The target is a bacterial Barstar (barnase inhibitor) domain-containing protein.

Target sequence: MKKIVWLSCDLGVKGDYESLYSWLDNHGARECGDSVAVLNYEFQEDLIEELKDDLGRNVGLAKRDRIYVIWQEDRKPKGRFLFGFRKAAPWAGYGSHEPVVDEET

Starting minibinder sequence: DKKLEKIVKEAVKEVEKSIEEEFGEKVTINPKKAYKRFKKVAKEVGFKESELLDQAKMFLYAMVVNKMLKAENN

The two are predicted to dock like this:
């Protein structure tokens, strides 16, 4: 089975970019700016578990590295972390937070 | 072209809603900037016309998530 997937990668300064970029290149991934890539991924049964296992075997992922995958189910975007999680800021809970996303660059 | 721009505007609205539902955060996506960026990606990847709306949604979702994660690092 094949699915188009979008990967959002957040590796630290010492991240294993060589292995990640080699993996992306081997899968024909296209660079989309801001550490986002798109590829057509071939899998047998479970897209998410196979992606997680594949990347985990091939990329030296550190404790704080994050890879988030976006795919489609029922014509709706779905997303989850393959590795990592959302971080809380050290000041979380002391003030108000109103995140705004602007694609202006 | 105007057809793609309408597709991207629709995708923006759906992604803003989906992000708020998933993350509990209100986000605003600039539709003109989203259109310019997606147009370039769609041409390079070669998405079919029938895929454009679905791929625009996934692209914008990925871009928003990437910005949210980068903001958390600071």
């Amino acid at each position: 089975m094949k699915k188009i997937v979008w990967l959002s990668c957040d590796l630290g300064v010492k991240g294993d970019y060589e292995s990640l970029y080699s993996w992306l290149d081997n899968h024909g991934a296209r660079e989309c700016g801001d550490s986002v890539a798109v590829l057509n991924y071939e899998f047998q049964e479970d897209l998410i578990e196979e992606l997680k296992d594949d990347l985990g075997r091939n990329v030296g992922l550190a404790k704080r590295d994050r890879i988030y995958v976006i795919w489609q189910e029922d014509r709706k975007p779905k997303g989850r972390f393959l590795f990592g999680f959302r971080k809380a800021a050290p000041w979380a809970g002391y003030g108000s937070h109103e995140p705004v996303v602007d694609e202006e660059t | 072209d105007k057809k793609l721009e309408k597709i991207v505007k629709e995708a923006v609205k759906e992604v803003e809603k989906s992000i708020e539902e998933e993350f509990g955060e209100k986000v605003t996506i600039n539709p003109k900037k989203a259109y310019k960026r997606f147009k370039k990606v769609a041409k390079e990847v070669g998405f079919k016309e029938s895929e454009l709306l679905d791929q625009a949604k996934m692209f914008l979702y990925a871009m928003v998530v990437n910005k949210m994660l980068k903001a958390e690092n600071n």

Every structure and outcome here is a computed prediction, not a laboratory measurement.

Do R37N and M58L make the binder bind the target better?

No, predicted binding stays about the same, so the starting design remains the parent, the best design so far. Binder R37 gives up its salt bridge to target D34, and the shorter, neutral asparagine finds no lasting partner. Leucine at 58 lies against the same target residues as methionine: W6, I70, W71, Q72 and P77. The salt bridge seems dispensable in this pairing.

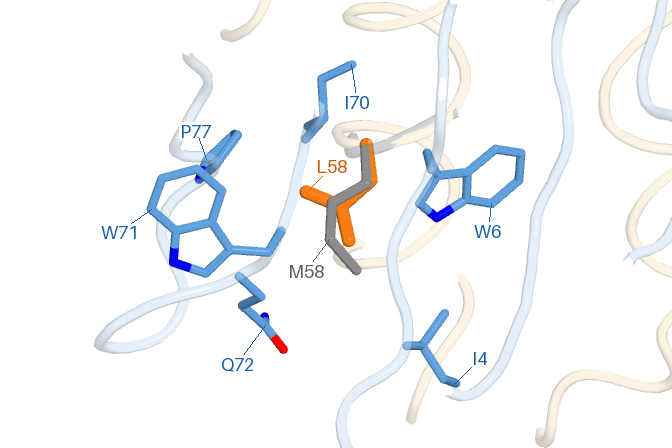
M58L beside target W6, I70, W71 and Q72, with the old side chain gray, the new one orange and target residues blue. Dashes in these pictures mark polar contacts in a single prediction; the text goes by what most predictions agree on, which may be fewer bonds.

Would A62Y with E72Q help or hurt the interaction?

Hurt, and badly, in the prediction, so both are dropped. Binder A62, in helix 3, touches target I70, while tyrosine also reaches S8 and V36 and hydrogen-bonds to the D34 backbone. Removing the charge of binder E72 costs its salt bridges to target R66 and R86. Crowding, lost charge pairing or both could be responsible.

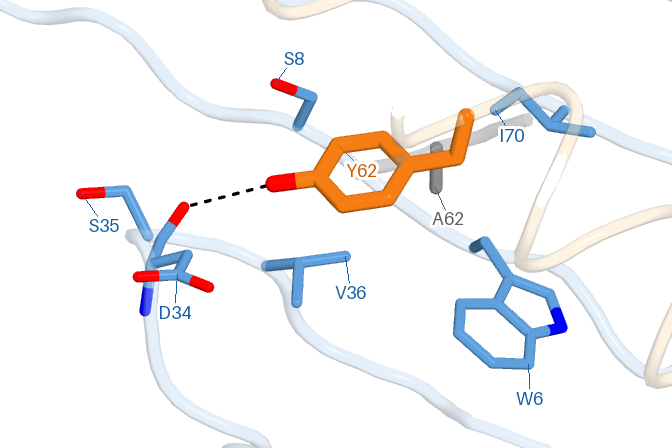
A62Y with target S8, D34, V36 and I70.

Does A62L alone improve binding?

No, it makes predicted binding far worse, and the parent stands. Leucine keeps alanine's contact with target I70 and adds W6, L7, S8 and V36. Touching more of the target need not mean fitting it better: helix 3 probably lies too close to the target's strands here to accommodate a large side chain comfortably.

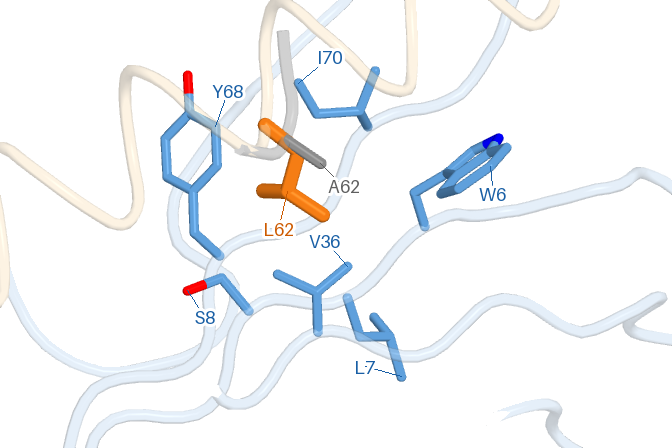
A62L among target W6, L7, S8, V36 and I70.

Could T28K boost the binder's affinity?

No, predicted binding stays level, and the change is not kept. Binder T28, in a loop, only grazes target V100 and V101. Lysine forms a backbone-to-backbone hydrogen bond with V101, an interaction that makes no use of its charged tip.

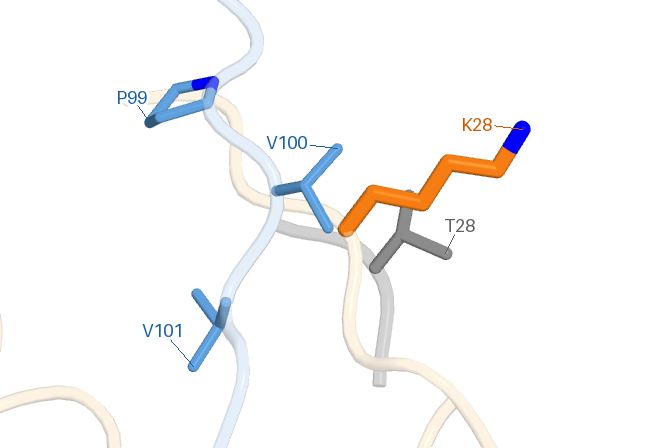
T28K near target P99, V100 and V101.

Is K67A affinity-enhancing, affinity-reducing or affinity-neutral?

Affinity-neutral, as modelled, so the parent is unchanged. Binder K67, in helix 3, rests against target V101 and hydrogen-bonds to the D102 backbone. Alanine holds neither contact, which suggests that these links to the target's tail contribute little.

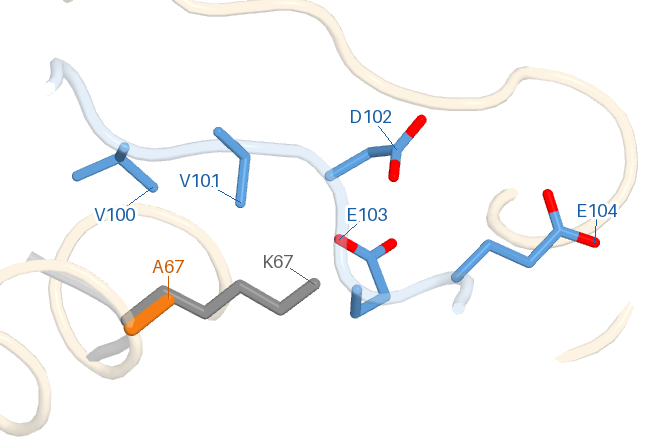
K67A alongside the target stretch from V100 to E104.

N66R with L69E: keep or toss?

Toss; predicted binding worsens sharply. In helix 3, arginine retains binder N66's hydrogen bonds to target S8 and the D34 backbone. Binder L69 lies against target R66 and F81, while glutamate stays on F81 and forms a salt bridge with that arginine. Yet the binder shifts, losing contacts with target Y68 and P77. Extra bulk at 66 or charge in place of a nonpolar side chain at 69 may be the cause.

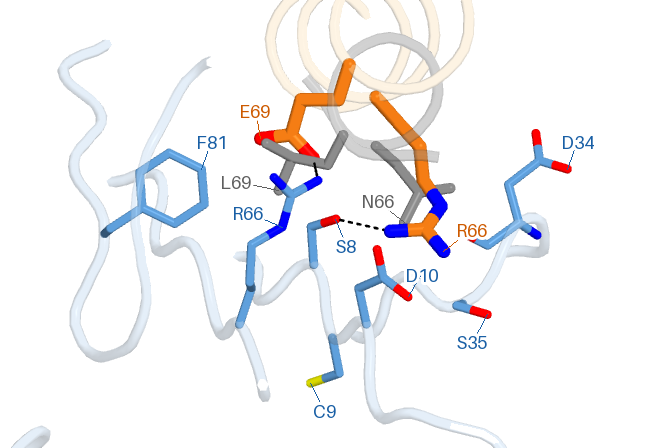
N66R and L69E with target S8, D34, R66 and F81.

Do A62L and N66L together make the binder bind better?

No, it is predicted to bind worse, and neither is kept. Leucine at 62 extends beyond target I70 to W6 and V36. Leucine at 66 touches target S8 but lacks asparagine's hydrogen bonds, and binder F23 and E25 lose their hold on target R86. Since A62L alone does even more harm, crowding at 62 is the likelier explanation.

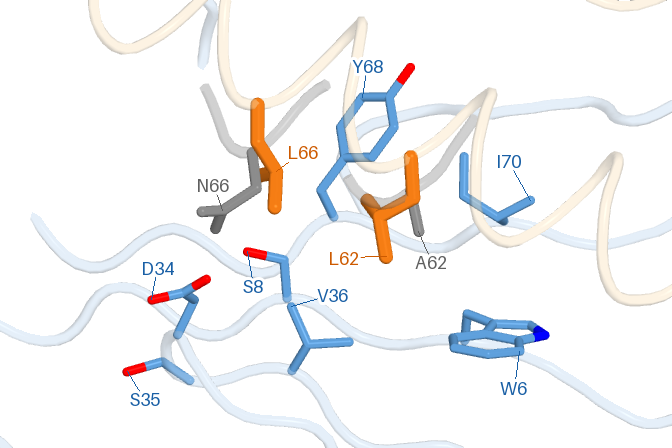
A62L and N66L with target W6, S8, V36 and I70.

Would R37K with K67R help or hurt?

Neither, really, according to the prediction, so the parent stays. Lysine at 37, in helix 2, preserves the positive charge and the salt bridge to target D34. Arginine at 67 lets go of target V101 and D102, as alanine does, again without evident cost.

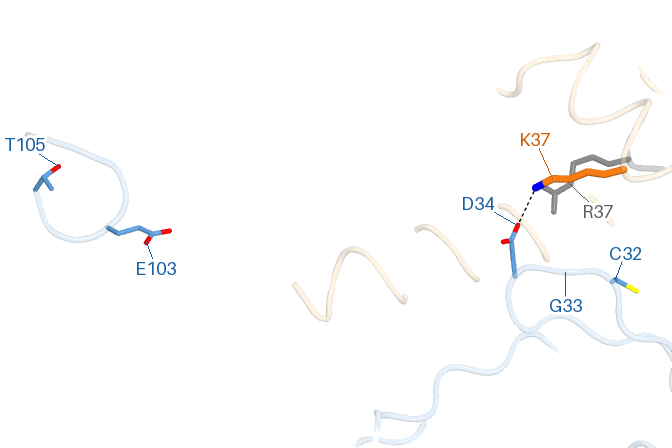
R37K near target C32, G33 and D34.

Does Y61R with L69M improve binding?

Yes, predicted binding improves, and this variant becomes the parent. Binder Y61, in helix 3, leans on target I70 and P77; arginine keeps I70 and hydrogen-bonds to target Y68. Methionine at 69 retains leucine's contacts with target R66 and F81 and also reaches S8 and D10. Nearby, binder A62 and N66 gain hydrogen bonds from their backbones to target S8, and N66 gains one to the C9 backbone. The flexible new side chains may let the helix settle against this strand, though neither change can be credited alone.

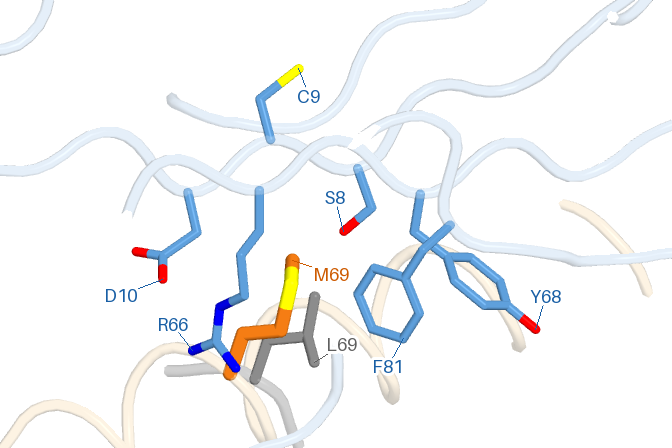
L69M among target S8, D10, R66 and F81.

Could A62R with V64F boost affinity?

No, the pair is predicted to reduce binding greatly and is discarded. Binder A62 now touches target V36 and hydrogen-bonds through its backbone to S8. Arginine spreads over target W6, V36 and I70, but that bond disappears, as do those from binder N66 and K70 to the target's C9 backbone. Neither valine nor phenylalanine at 64 makes a lasting contact, so bulk at 62 is again the main suspect.

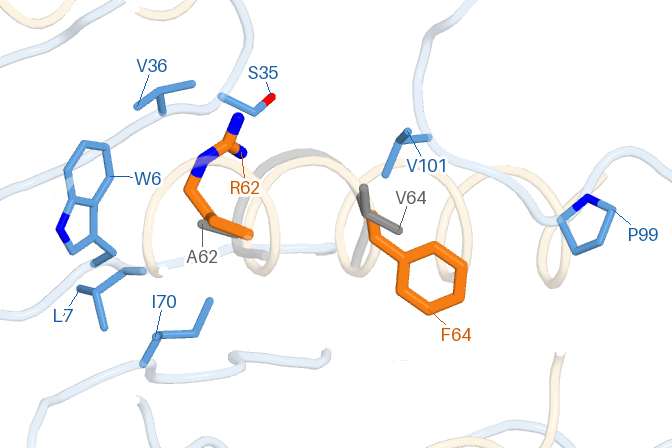
A62R and V64F with target W6, V36, I70, P99 and V101.

Does N66I count as affinity-enhancing, affinity-reducing or affinity-neutral?

Affinity-neutral in the prediction, and the parent keeps asparagine. Binder N66 hydrogen-bonds to target S8 and C9, whereas isoleucine nestles among S8, C9, D10, D34, S35 and V36. Binder K70 also loses its links to target C9 and D10. Broader packing may make up for the missing polar interactions.

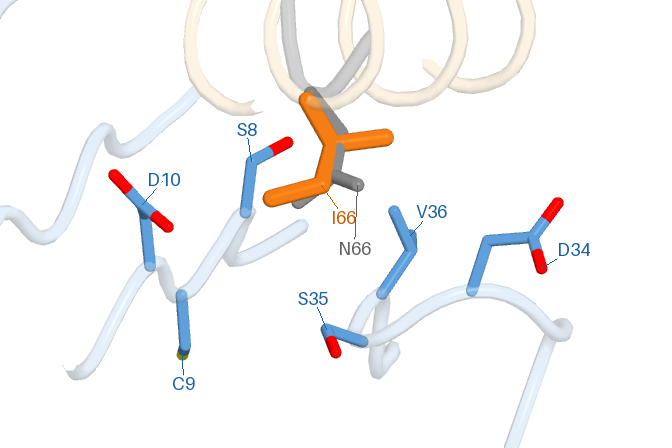
N66I among target S8, C9, D10, D34, S35 and V36.

E25V: keep or toss, binding-wise?

Either would do; computed binding is about the same, and the parent is retained. Binder E25, in a loop, forms a salt bridge with target R86, which valine trades for a nonpolar contact with target P99. The bridge may be worth little, or the new contact may offset its loss.

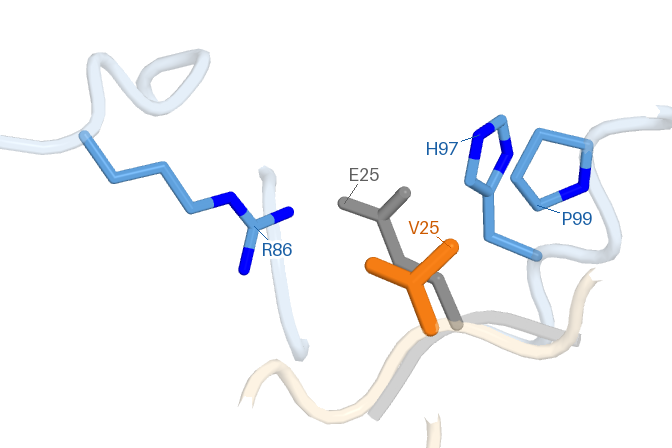
E25V near target R86, H97 and P99.

Do K33G and F59V make the binder bind better?

No, it is predicted to bind worse, so both are left behind. Binder K33, in helix 2, has no stable partner in this parent, and glycine only brushes target E103. At 59, in helix 3, valine still meets target W6, as phenylalanine does. The contacts do not explain the decline, although valine may cover the tryptophan less well and glycine may loosen its helix.

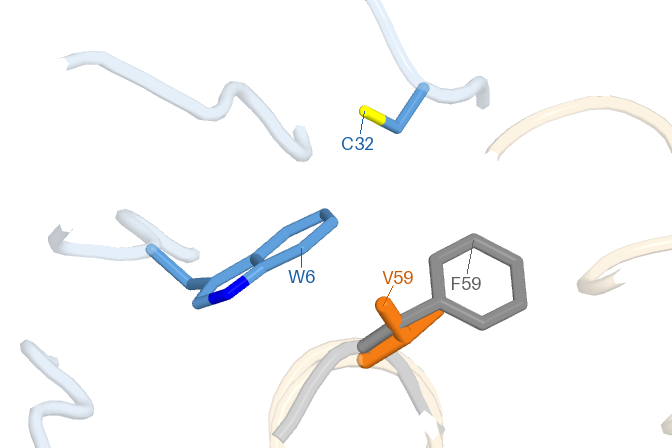
F59V beside target W6 and C32.

Would T28K help or hurt now that the parent carries Y61R and L69M?

Neither; predicted binding is much the same, and threonine stays. Binder T28 has no persistent contact here, and lysine merely skims target D102 and E103. The charges are complementary but apparently meet too loosely to matter.

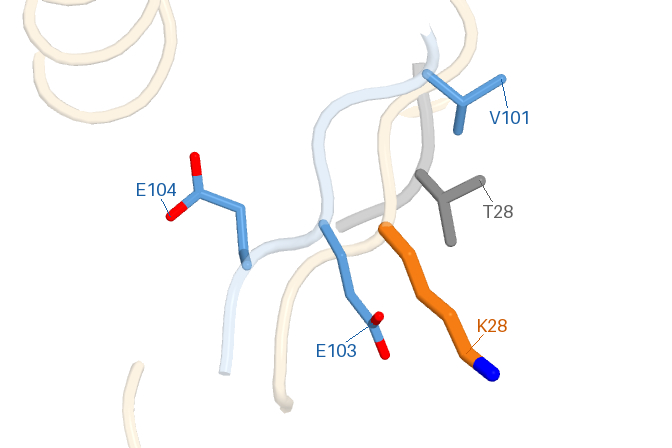
T28K near target V101, E103 and E104.

Does E22D improve binding?

Yes, predicted binding goes up, and the change joins the parent. Binder E22, in helix 1, hydrogen-bonds to target Y68. Aspartate keeps the negative charge on a shorter side chain and makes no lasting contact with the target. The contacts leave this gain unexplained.

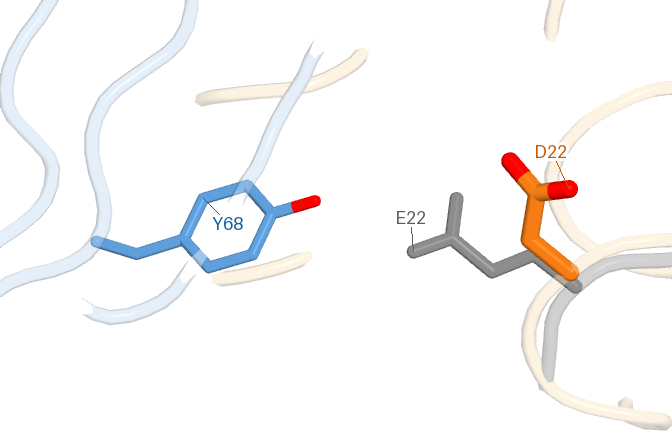
E22D with target Y68.

Could M68I boost the binder's affinity?

Yes, it is predicted to boost binding, and it is carried forward. Binder M68, in helix 3, presses against target R86, while isoleucine scarcely reaches it. Meanwhile, the backbone of binder F23 gains a hydrogen bond to R86. The shorter side chain may leave the target's arginine room to make that bond.

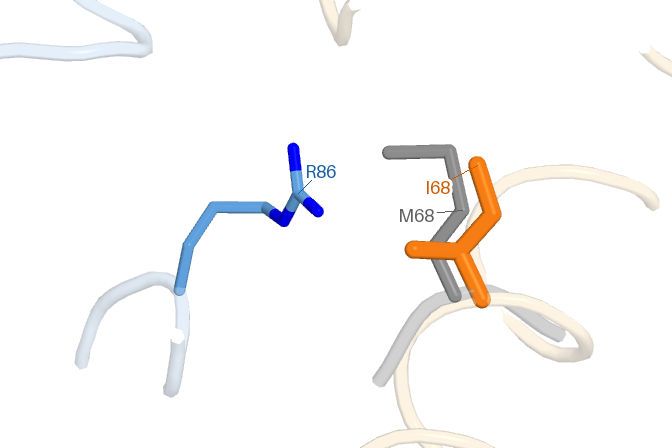
M68I beside target R86.

With E22D and M68I in place, is T28K affinity-enhancing, affinity-reducing or affinity-neutral?

Affinity-neutral, as computed, and it is not adopted. Binder T28 has no stable contact, and lysine only brushes target V101 and D102. This loop position appears peripheral to the interface.

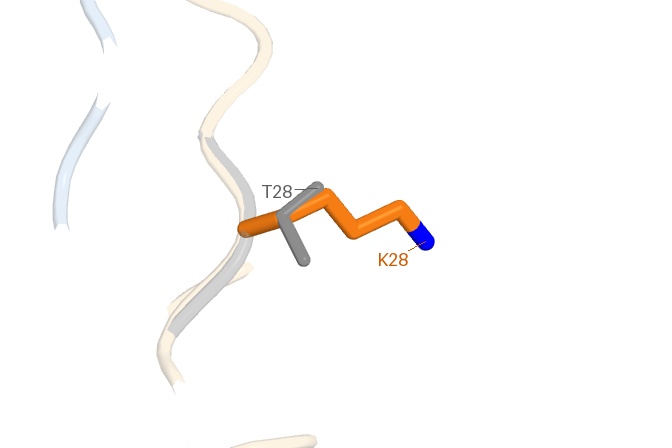
T28K with the old binder laid onto the new pose, and no target residue close enough to draw.

Which design comes out best overall?

The variant carrying E22D, Y61R, M68I and L69M, which is predicted to bind far better than the starting design.

Final sequence: DKKLEKIVKEAVKEVEKSIEEDFGEKVTINPKKAYKRFKKVAKEVGFKESELLDQAKMFLRAMVVNKIMKAENN

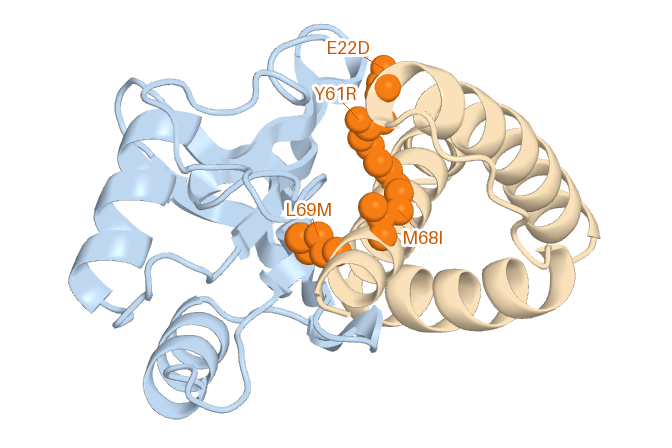
The final complex, with the target pale blue, the binder pale orange and side chains that differ from the start as orange spheres.

What does this target want from a binder?

The predictions favor a helix lying close against the target's strands. Nonpolar binder residues M58, F59, M63 and V65 cover target W6, V36, Y68 and I70, with V41 and F47 also gathering around W6. Binder position 62 is best left as a small alanine. Arginine at 61 and methionine at 69 are favored as a pair, while 66 accepts either hydrogen-bonding asparagine or nonpolar isoleucine.

Around this core, the best model pairs acidic binder residues with target arginines, D54 with R75 and E72 with R66 and R86, though neither is tested alone. It also favors shorter side chains at binder 22 and 68, aspartate and isoleucine respectively. The changes tried at binder 25, 28, 37 and 67 make little predicted difference.

Above all, the predictions argue against bulk at binder 62. They also disfavor N66R with L69E, and K33G with F59V, without showing which member of each pair does the harm.